# An antibody Fv against an Lrp/AsnC family regulator

The target was an Lrp/AsnC family transcriptional regulator from Candidatus Verstraetearchaeota.

Target sequence: MHLVVLINADKTSVLDIVNEIEKIPAVLEVFPTFGRFDIVAFFSVNNLSEVKSLLNKISSLKGVIRMEELLEI

Starting antibody, numbered sequentially along each chain: VH: QVQLQESGPGLVKPSETLSLTCTVSGGSSSSIINYYGWIRQPPGKGLEWIGSINDLGNTLYNPSLKSRVTISVDTSKNQFSLKMNSMTAADTAVYYCARRSFPEVLKNLFFPPPGIEYWGQGTLVTVSS VL: QSALTQPPSVSGAPGQRVAISCTGSSANTGGITSIHWYQQLPRTAPKLLIYGGKNRPSGVPDRFSGSQSGTSASLVITGLQPEDEADYFCQSLLYNERRVVFGTGTKVTVL

Here is the predicted structure of the unmutated complex.
Amino acid sequence: MHLVVLINADKTSVLDIVNEIEKIPAVLEVFPTFGRFDIVAFFSVNNLSEVKSLLNKISSLKGVIRMEELLEI
Amino acid sequence: QVQLQESGPGLVKPSETLSLTCTVSGGSSSSIINYYGWIRQPPGKGLEWIGSINDLGNTLYNPSLKSRVTISVDTSKNQFSLKMNSMTAADTAVYYCARRSFPEVLKNLFFPPPGIEYWGQGTLVTVSS
Amino acid sequence: QSALTQPPSVSGAPGQRVAISCTGSSANTGGITSIHWYQQLPRTAPKLLIYGGKNRPSGVPDRFSGSQSGTSASLVITGLQPEDEADYFCQSLLYNERRVVFGTGTKVTVL
């Protein structure tokens, strides 16, 4: 399964958040964006429990304001 | 089975404008957003990103080239193009077109494409007096 | 001064391990993001080899591996083959400058 996470964040935290997400073993790709969201991250996930764990971890990063996720089965 | 093919003149005179077209064939989807790029490589040297455009016409250019570069897309023809004004001998290079796809949910975001999935075979452009 | 620096060349015998570094400059360390790798065989277009610092696209042999720590990355080739003789480029997005940058390139020679 692939998970796409769209992150809105404090502008001064964007690169720090990208660096923290890059440390997550399940990450496929993460990069900053411009427009409605500030960061896009792609993950390889095996089950919904892993999805919940990832979303909780990301939402706890300093400077994360809002998140939206899309799970592709 | 996406294929990209550059077309245009191989010889350009100094001070004139280079015009190249890239034709994209194979692979289509209404569920993706495509980013297209132009990259060049002087003979025996490294790669330089020229600029990028997406299916919606949003562009980003290498700041060092921005004043003389225009990239456009015609999605109805599956083509995108490069125009580069005021060519000099330093612009002699192999010019590559390139593509990267993302899920359509990203269509309203704006970013330089971080990685390149497909490359054309390249076309040598020589600037000679 | 390039934003991503690579050694000009590395070499190894068939079957050996070689590693290629890709190092962000100190002036750009706050802007360098995920590092990608390309293989360019002689007189051909580059080919995506590693994306997102570590991931292999379908069809890339598992003897190619990548890693990234912050603004520095490494491409490792184990079991070096004669067909691996090529130029290798790293690449990143520079967030603060809104541009794509390629590394200086590394020629791999198979002895």

Every binding outcome here was judged from a predicted structure, so neither structures nor outcomes were measured.

## The light-chain loops and neighboring CDR-H3

The first design put arginine in place of light Ser34, asparagine in place of light Lys54 and tyrosine in place of light Arg98, and was predicted to impair binding. In CDR-L1, Ser34 had hydrogen-bonded to target Glu22 and the Val30 backbone; arginine traded those bonds for a salt bridge with Glu22. Light Asn54 lost a faint contact, while light Tyr98 still met target Phe34. The starting antibody remained the current lead.

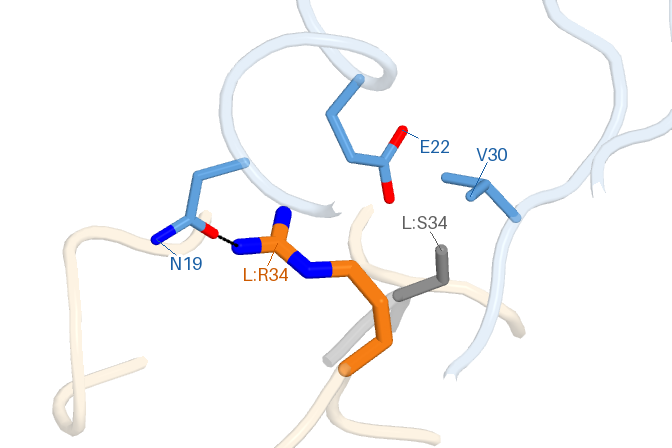
Arginine in place of light Ser34 near target Glu22 and Val30, with the old side chain gray, the new one orange and target residues blue. Here and below, any dashes link polar atoms that lie close in one sampled model; only those that persist from model to model count as bonds in the text.

Lysine in place of heavy Leu109, with threonine in place of light Ser34, ranked far lower. Leu109, in CDR-H3, had rested against target Thr33 and Phe37, a setting where a charge might be costly. No reliable complex emerged to test that idea.

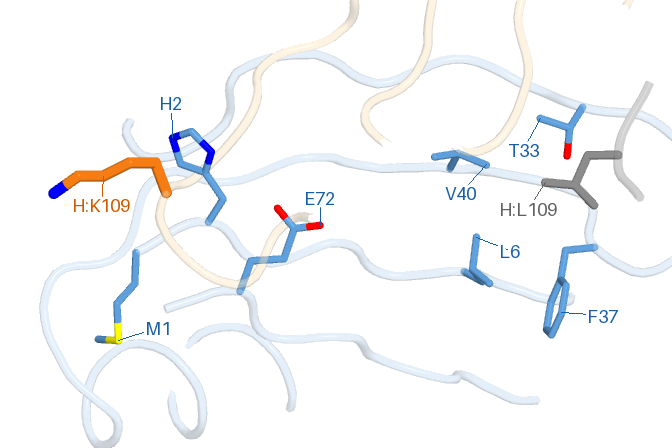
Lysine in place of heavy Leu109, overlaid on the earlier pose near target Thr33 and Phe37.

Phenylalanine in place of light Tyr51 and arginine in place of light Tyr95 were expected to reduce affinity sharply, leaving the binding mode uncertain. Framework Tyr51 had only grazed the target, whereas Tyr95 in CDR-L3 had covered target Val14, Leu15, Pro32 and Phe34. Losing a ring from that nonpolar patch seemed the likelier cause.

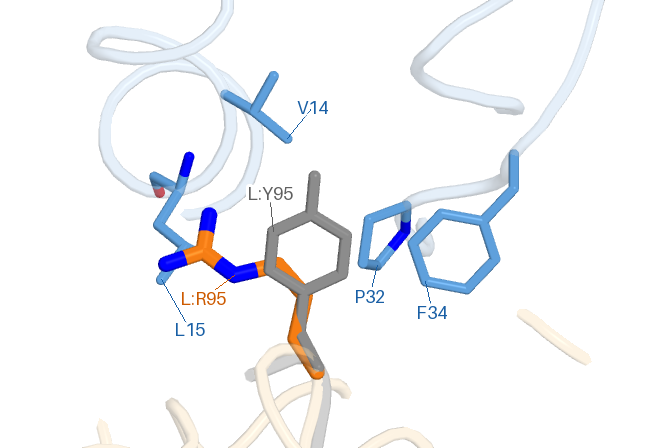
Arginine in place of light Tyr95, overlaid on the earlier pose near target Val14, Leu15, Pro32 and Phe34.

## CDR-H3 and the target's strands

Glycine in place of heavy Phe102, together with phenylalanine in place of heavy Val105, was computed to be highly unfavorable. The original residues had contacted target Phe31 and Leu70, respectively. Glycine removed an aromatic surface and could have loosened the loop, but the new arrangement was unresolved.

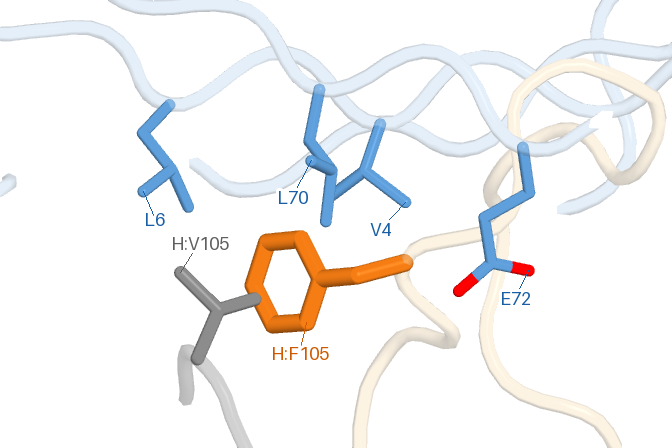
Phenylalanine in place of heavy Val105, overlaid on the earlier pose near target Val4 and Leu70.

The next design had isoleucine in place of heavy Pro103, tyrosine in place of heavy Leu109 and arginine in place of heavy Phe110. It was predicted to destabilize the complex severely. Nonpolar contacts with target Phe42, Phe37 and Phe34 were all disturbed at once, and without a dependable model no single swap could be blamed.

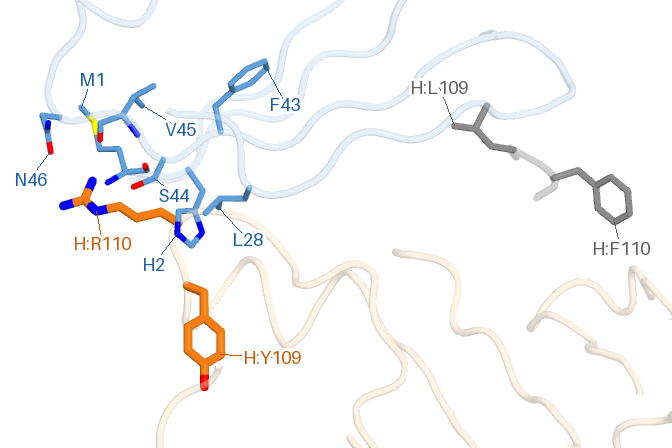
Tyrosine in place of heavy Leu109 and arginine in place of heavy Phe110, overlaid on the earlier pose with target Leu28, Phe43 and Val45.

Leucine in place of heavy Phe110, tyrosine in place of heavy Pro114 and arginine in place of light Ser34 left predicted binding about unchanged. Leu110 preserved the packing and backbone hydrogen bond with target Phe34, adding a bond to Thr33. Tyr114 kept proline's contact with target Phe31, and heavy Leu60 now reached target Phe34. Light Arg34 again paired with target Glu22, so that swap could be tolerated. The current lead stood.

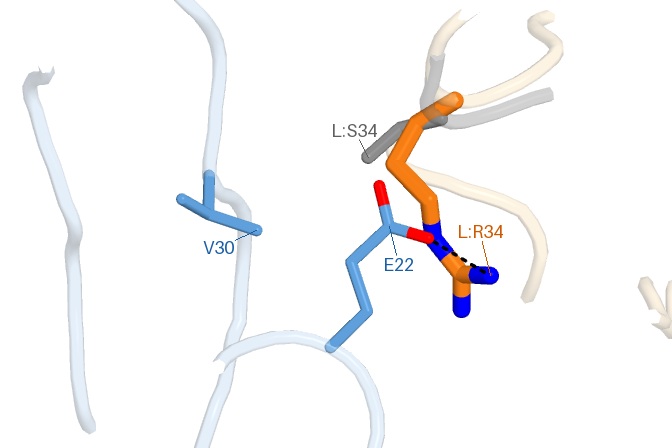
Arginine in place of light Ser34, beside target Glu22 and Val30.

A design with glycine in place of heavy Phe102, aspartate in place of heavy Pro103 and isoleucine in place of light Leu93 ranked far lower and could not be placed reliably. These positions had met target Phe31, Phe42 and Pro32. Both designs containing Gly102 had now fared badly, suggesting that the ring mattered, although aspartate also suited this oily surface poorly.

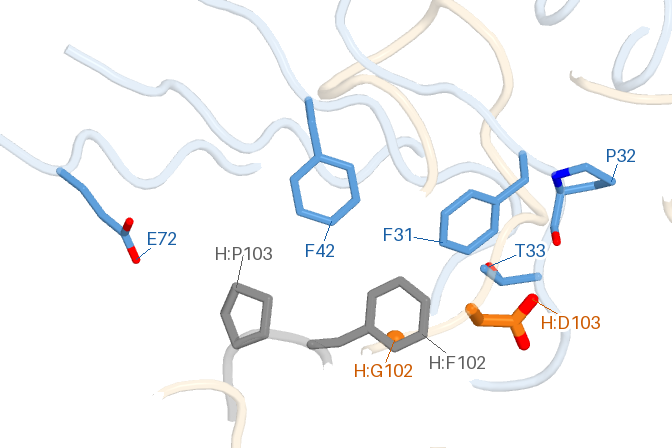
Glycine in place of heavy Phe102 and aspartate in place of heavy Pro103, overlaid on the earlier pose near target Phe31 and Phe42.

## CDR-L2 and the CDR-H3 tip

Isoleucine in place of light Gly52, tyrosine in place of light Asn96 and isoleucine in place of light Arg98 were computed to be roughly neutral. Ile52 gained packing against target Glu29, Tyr96 against target Leu15, and Ile98 retained target Phe34. However, light Ser34 lost two hydrogen bonds and light Asn55 lost its packing on target Leu28. Gains and losses apparently balanced, and the swaps were not kept.

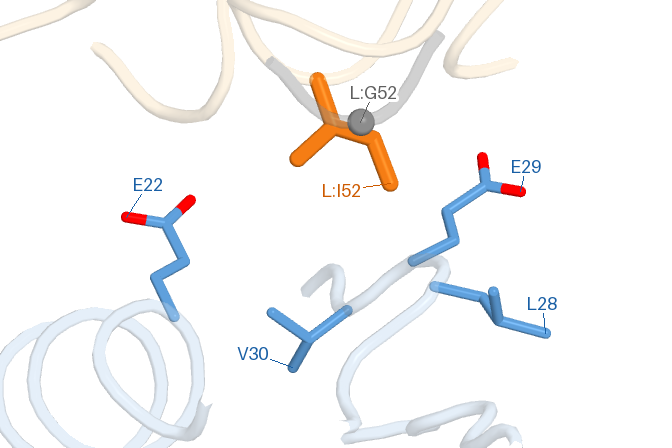
Isoleucine in place of light Gly52, near target Leu28 and Glu29.

Phenylalanine in place of heavy Val105, glycine in place of heavy Asn108 and arginine in place of light Gly53 were predicted to improve binding. Arg53 gave a previously idle CDR-L2 position a salt bridge with Glu22 on the target's helix. Phe105 reached target Val4 as well as Leu70, and Gly108 brushed target Arg36. These gains may have outweighed lost contacts, including that of heavy Pro103 with target Phe42. Evidently Phe105 was acceptable in this company, and all three swaps entered the current lead.

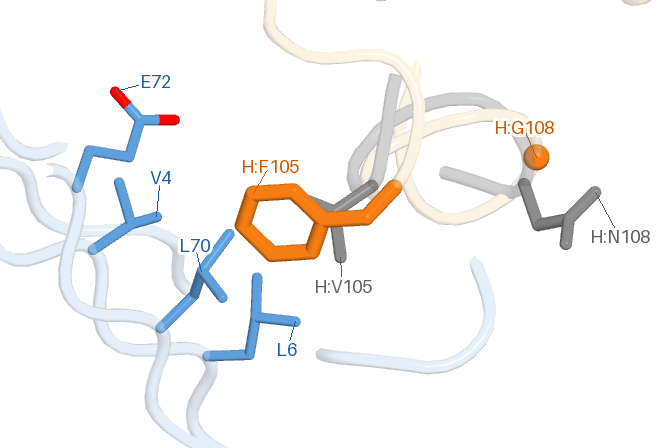
Phenylalanine in place of heavy Val105 and glycine in place of heavy Asn108, with target Val4 and Leu70.

Isoleucine in place of both heavy Leu106 and light Ser34 was expected to reduce affinity. Leu106 had nestled against target Leu6 and Phe42; isoleucine, which branches nearer the backbone, only skimmed them. Light Ile34 had no hydroxyl for target Glu22, and light Lys54 lost its hydrogen bond to the target Val27 backbone.

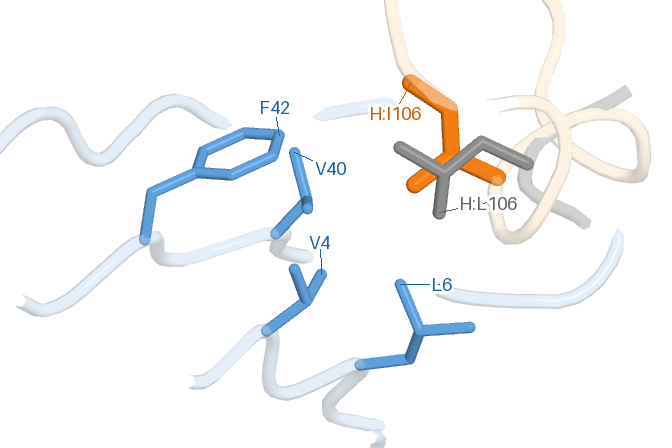
Isoleucine in place of heavy Leu106, among target Val4, Leu6, Val40 and Phe42.

Valine in place of heavy Pro103, isoleucine in place of heavy Leu106 and phenylalanine in place of light Arg98 ranked much lower, with no trustworthy pose. Pro103 now had little target contact but may have shaped the loop. Ile106 again accompanied a loss, though the old contacts alone did not explain its size.

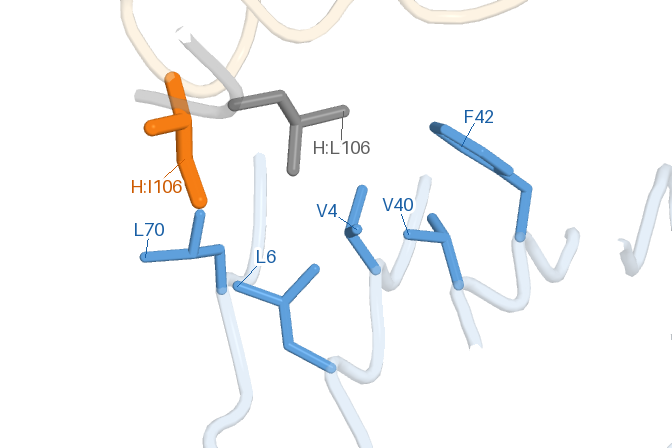
Isoleucine in place of heavy Leu106, with target Leu6, Phe42 and Leu70.

Aspartate in place of heavy Gly108, methionine in place of heavy Leu109 and glycine in place of light Arg53 were computed to be unfavorable. Asp108 formed no salt bridge with nearby target Arg36. Met109 kept leucine's packing on target Leu6 and Phe37 and added backbone hydrogen bonds. The clearest loss was light Arg53's salt bridge to target Glu22, which supported its value without isolating it.

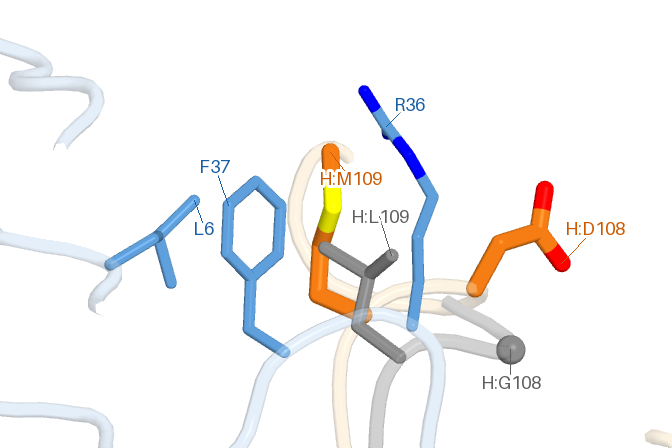
Aspartate in place of heavy Gly108 and methionine in place of heavy Leu109, near target Leu6, Arg36 and Phe37.

## Around the target's Glu29 to Phe37 segment

Tyrosine in place of heavy Leu106, tryptophan in place of heavy Phe110 and phenylalanine in place of light Leu93 were predicted to destabilize the complex. Tyr106 left target Leu6 and Phe42 for Arg36 and Phe37, while heavy Leu109 lost target Phe37. Trp110 moved from target Phe31 and Thr33 to Phe34, and light Phe93 went there too, leaving target Pro32. The larger rings seemed to rearrange the packing instead of extending it.

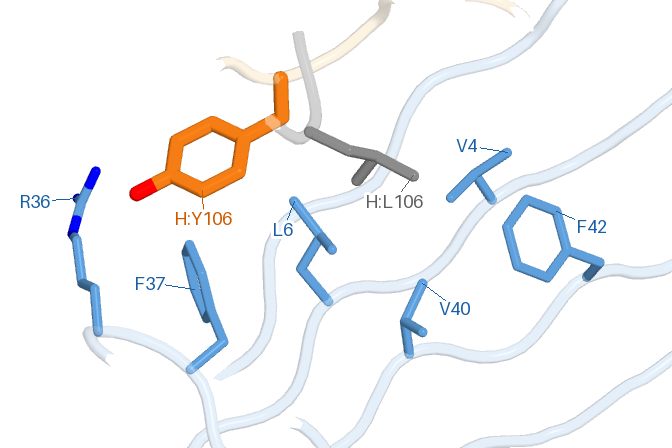
Tyrosine in place of heavy Leu106, among target Leu6, Arg36, Phe37 and Phe42.

With isoleucine in place of heavy Arg100 and threonine in place of light Arg98, predicted binding was greatly impaired. Thr98 still touched target Phe34, but Ile100 could not replace the salt bridge to target Glu29, the probable main cost. Heavy Phe102, heavy Phe105 and light Ser34 also lost contacts.

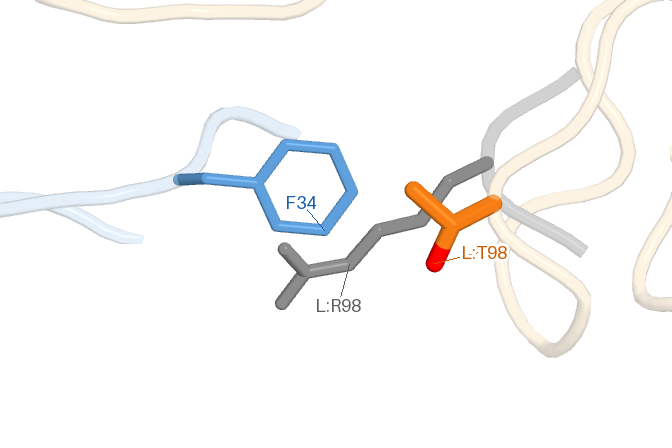
Threonine in place of light Arg98, beside target Phe34.

Threonine in place of heavy Phe105 and alanine in place of heavy Pro112 were expected to enhance affinity. Thr105 gave up most of the ring's contact with target Val4 and Leu70. However, Ala112 settled against target Phe31 and Thr33, where proline had made no lasting contact, and heavy Leu109 gained a backbone hydrogen bond with target Phe37. Removing proline's constraint may have let the loop fit more closely. This design became the current lead.

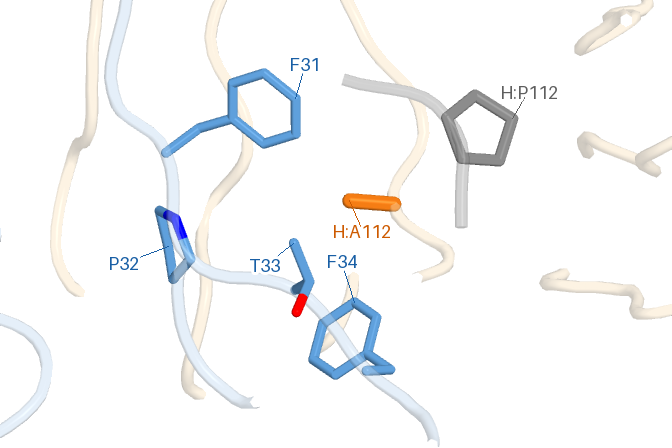
Alanine in place of heavy Pro112, near target Phe31 and Thr33.

Asparagine in place of light Gly52 and serine in place of light Tyr95 were computed to be strongly unfavorable. Asn52 added hydrogen bonds to target Glu22 and Val30, but Ser95 retained only Phe34 of the target patch that tyrosine had covered. The antibody shifted, and heavy Leu109 lost target Arg36 and Phe37. As with arginine at light 95, the result pointed to a need for the ring.

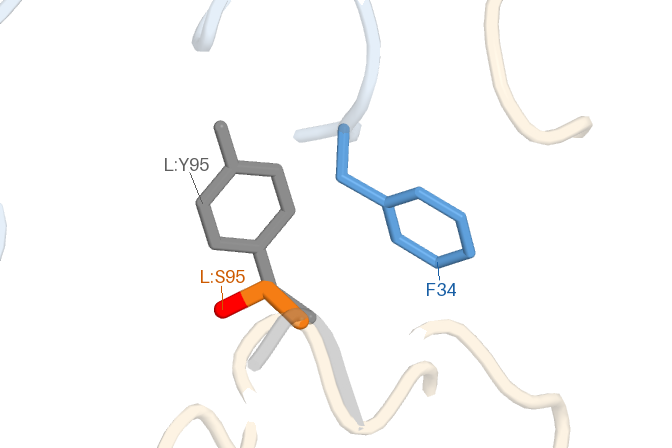
Serine in place of light Tyr95 beside target Phe34, with the earlier antibody overlaid on the new pose.

Phenylalanine in place of both heavy Leu60 and light Lys54 ranked far lower. Leu60, in CDR-H2, had leaned on target Phe34, and Lys54 had hydrogen-bonded to the target Val27 backbone. Crowding or a lost hydrogen bond could have contributed, but the modelled complex was too uncertain to tell.

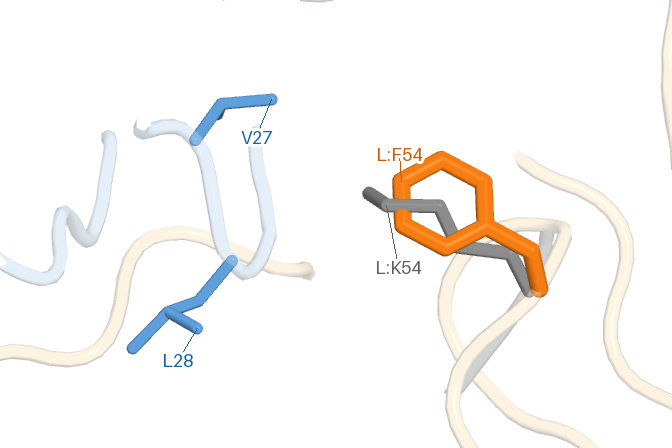
Phenylalanine in place of light Lys54, overlaid on the earlier pose near target Val27 and Leu28.

## What the target wants from a binder

The best design carried heavy Thr105, Gly108 and Ala112 with light Arg53. It ranked far higher than the start and had a confidently predicted interface.

Final sequence: VH: QVQLQESGPGLVKPSETLSLTCTVSGGSSSSIINYYGWIRQPPGKGLEWIGSINDLGNTLYNPSLKSRVTISVDTSKNQFSLKMNSMTAADTAVYYCARRSFPETLKGLFFAPPGIEYWGQGTLVTVSS VL: QSALTQPPSVSGAPGQRVAISCTGSSANTGGITSIHWYQQLPRTAPKLLIYGRKNRPSGVPDRFSGSQSGTSASLVITGLQPEDEADYFCQSLLYNERRVVFGTGTKVTVL

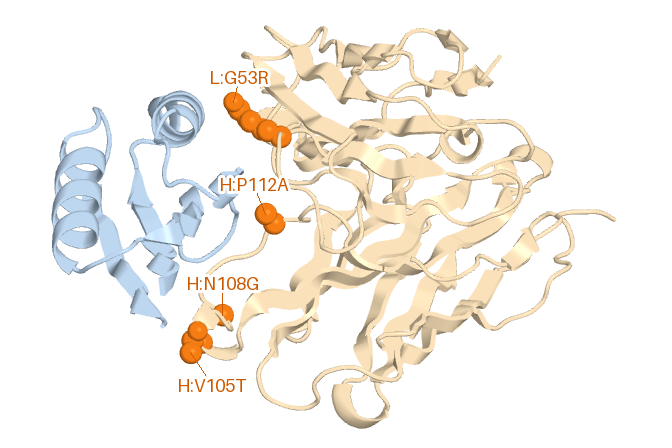
The final complex, with the target pale blue, the antibody pale orange and side chains differing from the start as orange spheres.

The predictions favored a nonpolar CDR-H3 across the target's strands and adjoining loop: heavy Phe102 and Phe110 at target Phe31, heavy Leu106 at target Phe42, and heavy Leu109 at target Leu6 and Phe37. Small residues at heavy 105, 108 and 112 accompanied the best fit, along with backbone hydrogen bonds to target Phe34 and Phe37. Light Tyr95 supplied a broad ring for target Val14, Leu15, Pro32 and Phe34.

Around that core, the models favored arginines at heavy 100 and light 53 to pair with target Glu29 and Glu22. Light Ser34, Lys54 and Asn55 provided hydrogen bonds to the target backbone.

The predictions argued against removing those salt bridges, stripping the rings from heavy 102 or light 95, changing the shape of heavy Leu106, or putting charges into the nonpolar core. Because swaps always came in groups, each of these preferences remained an inference.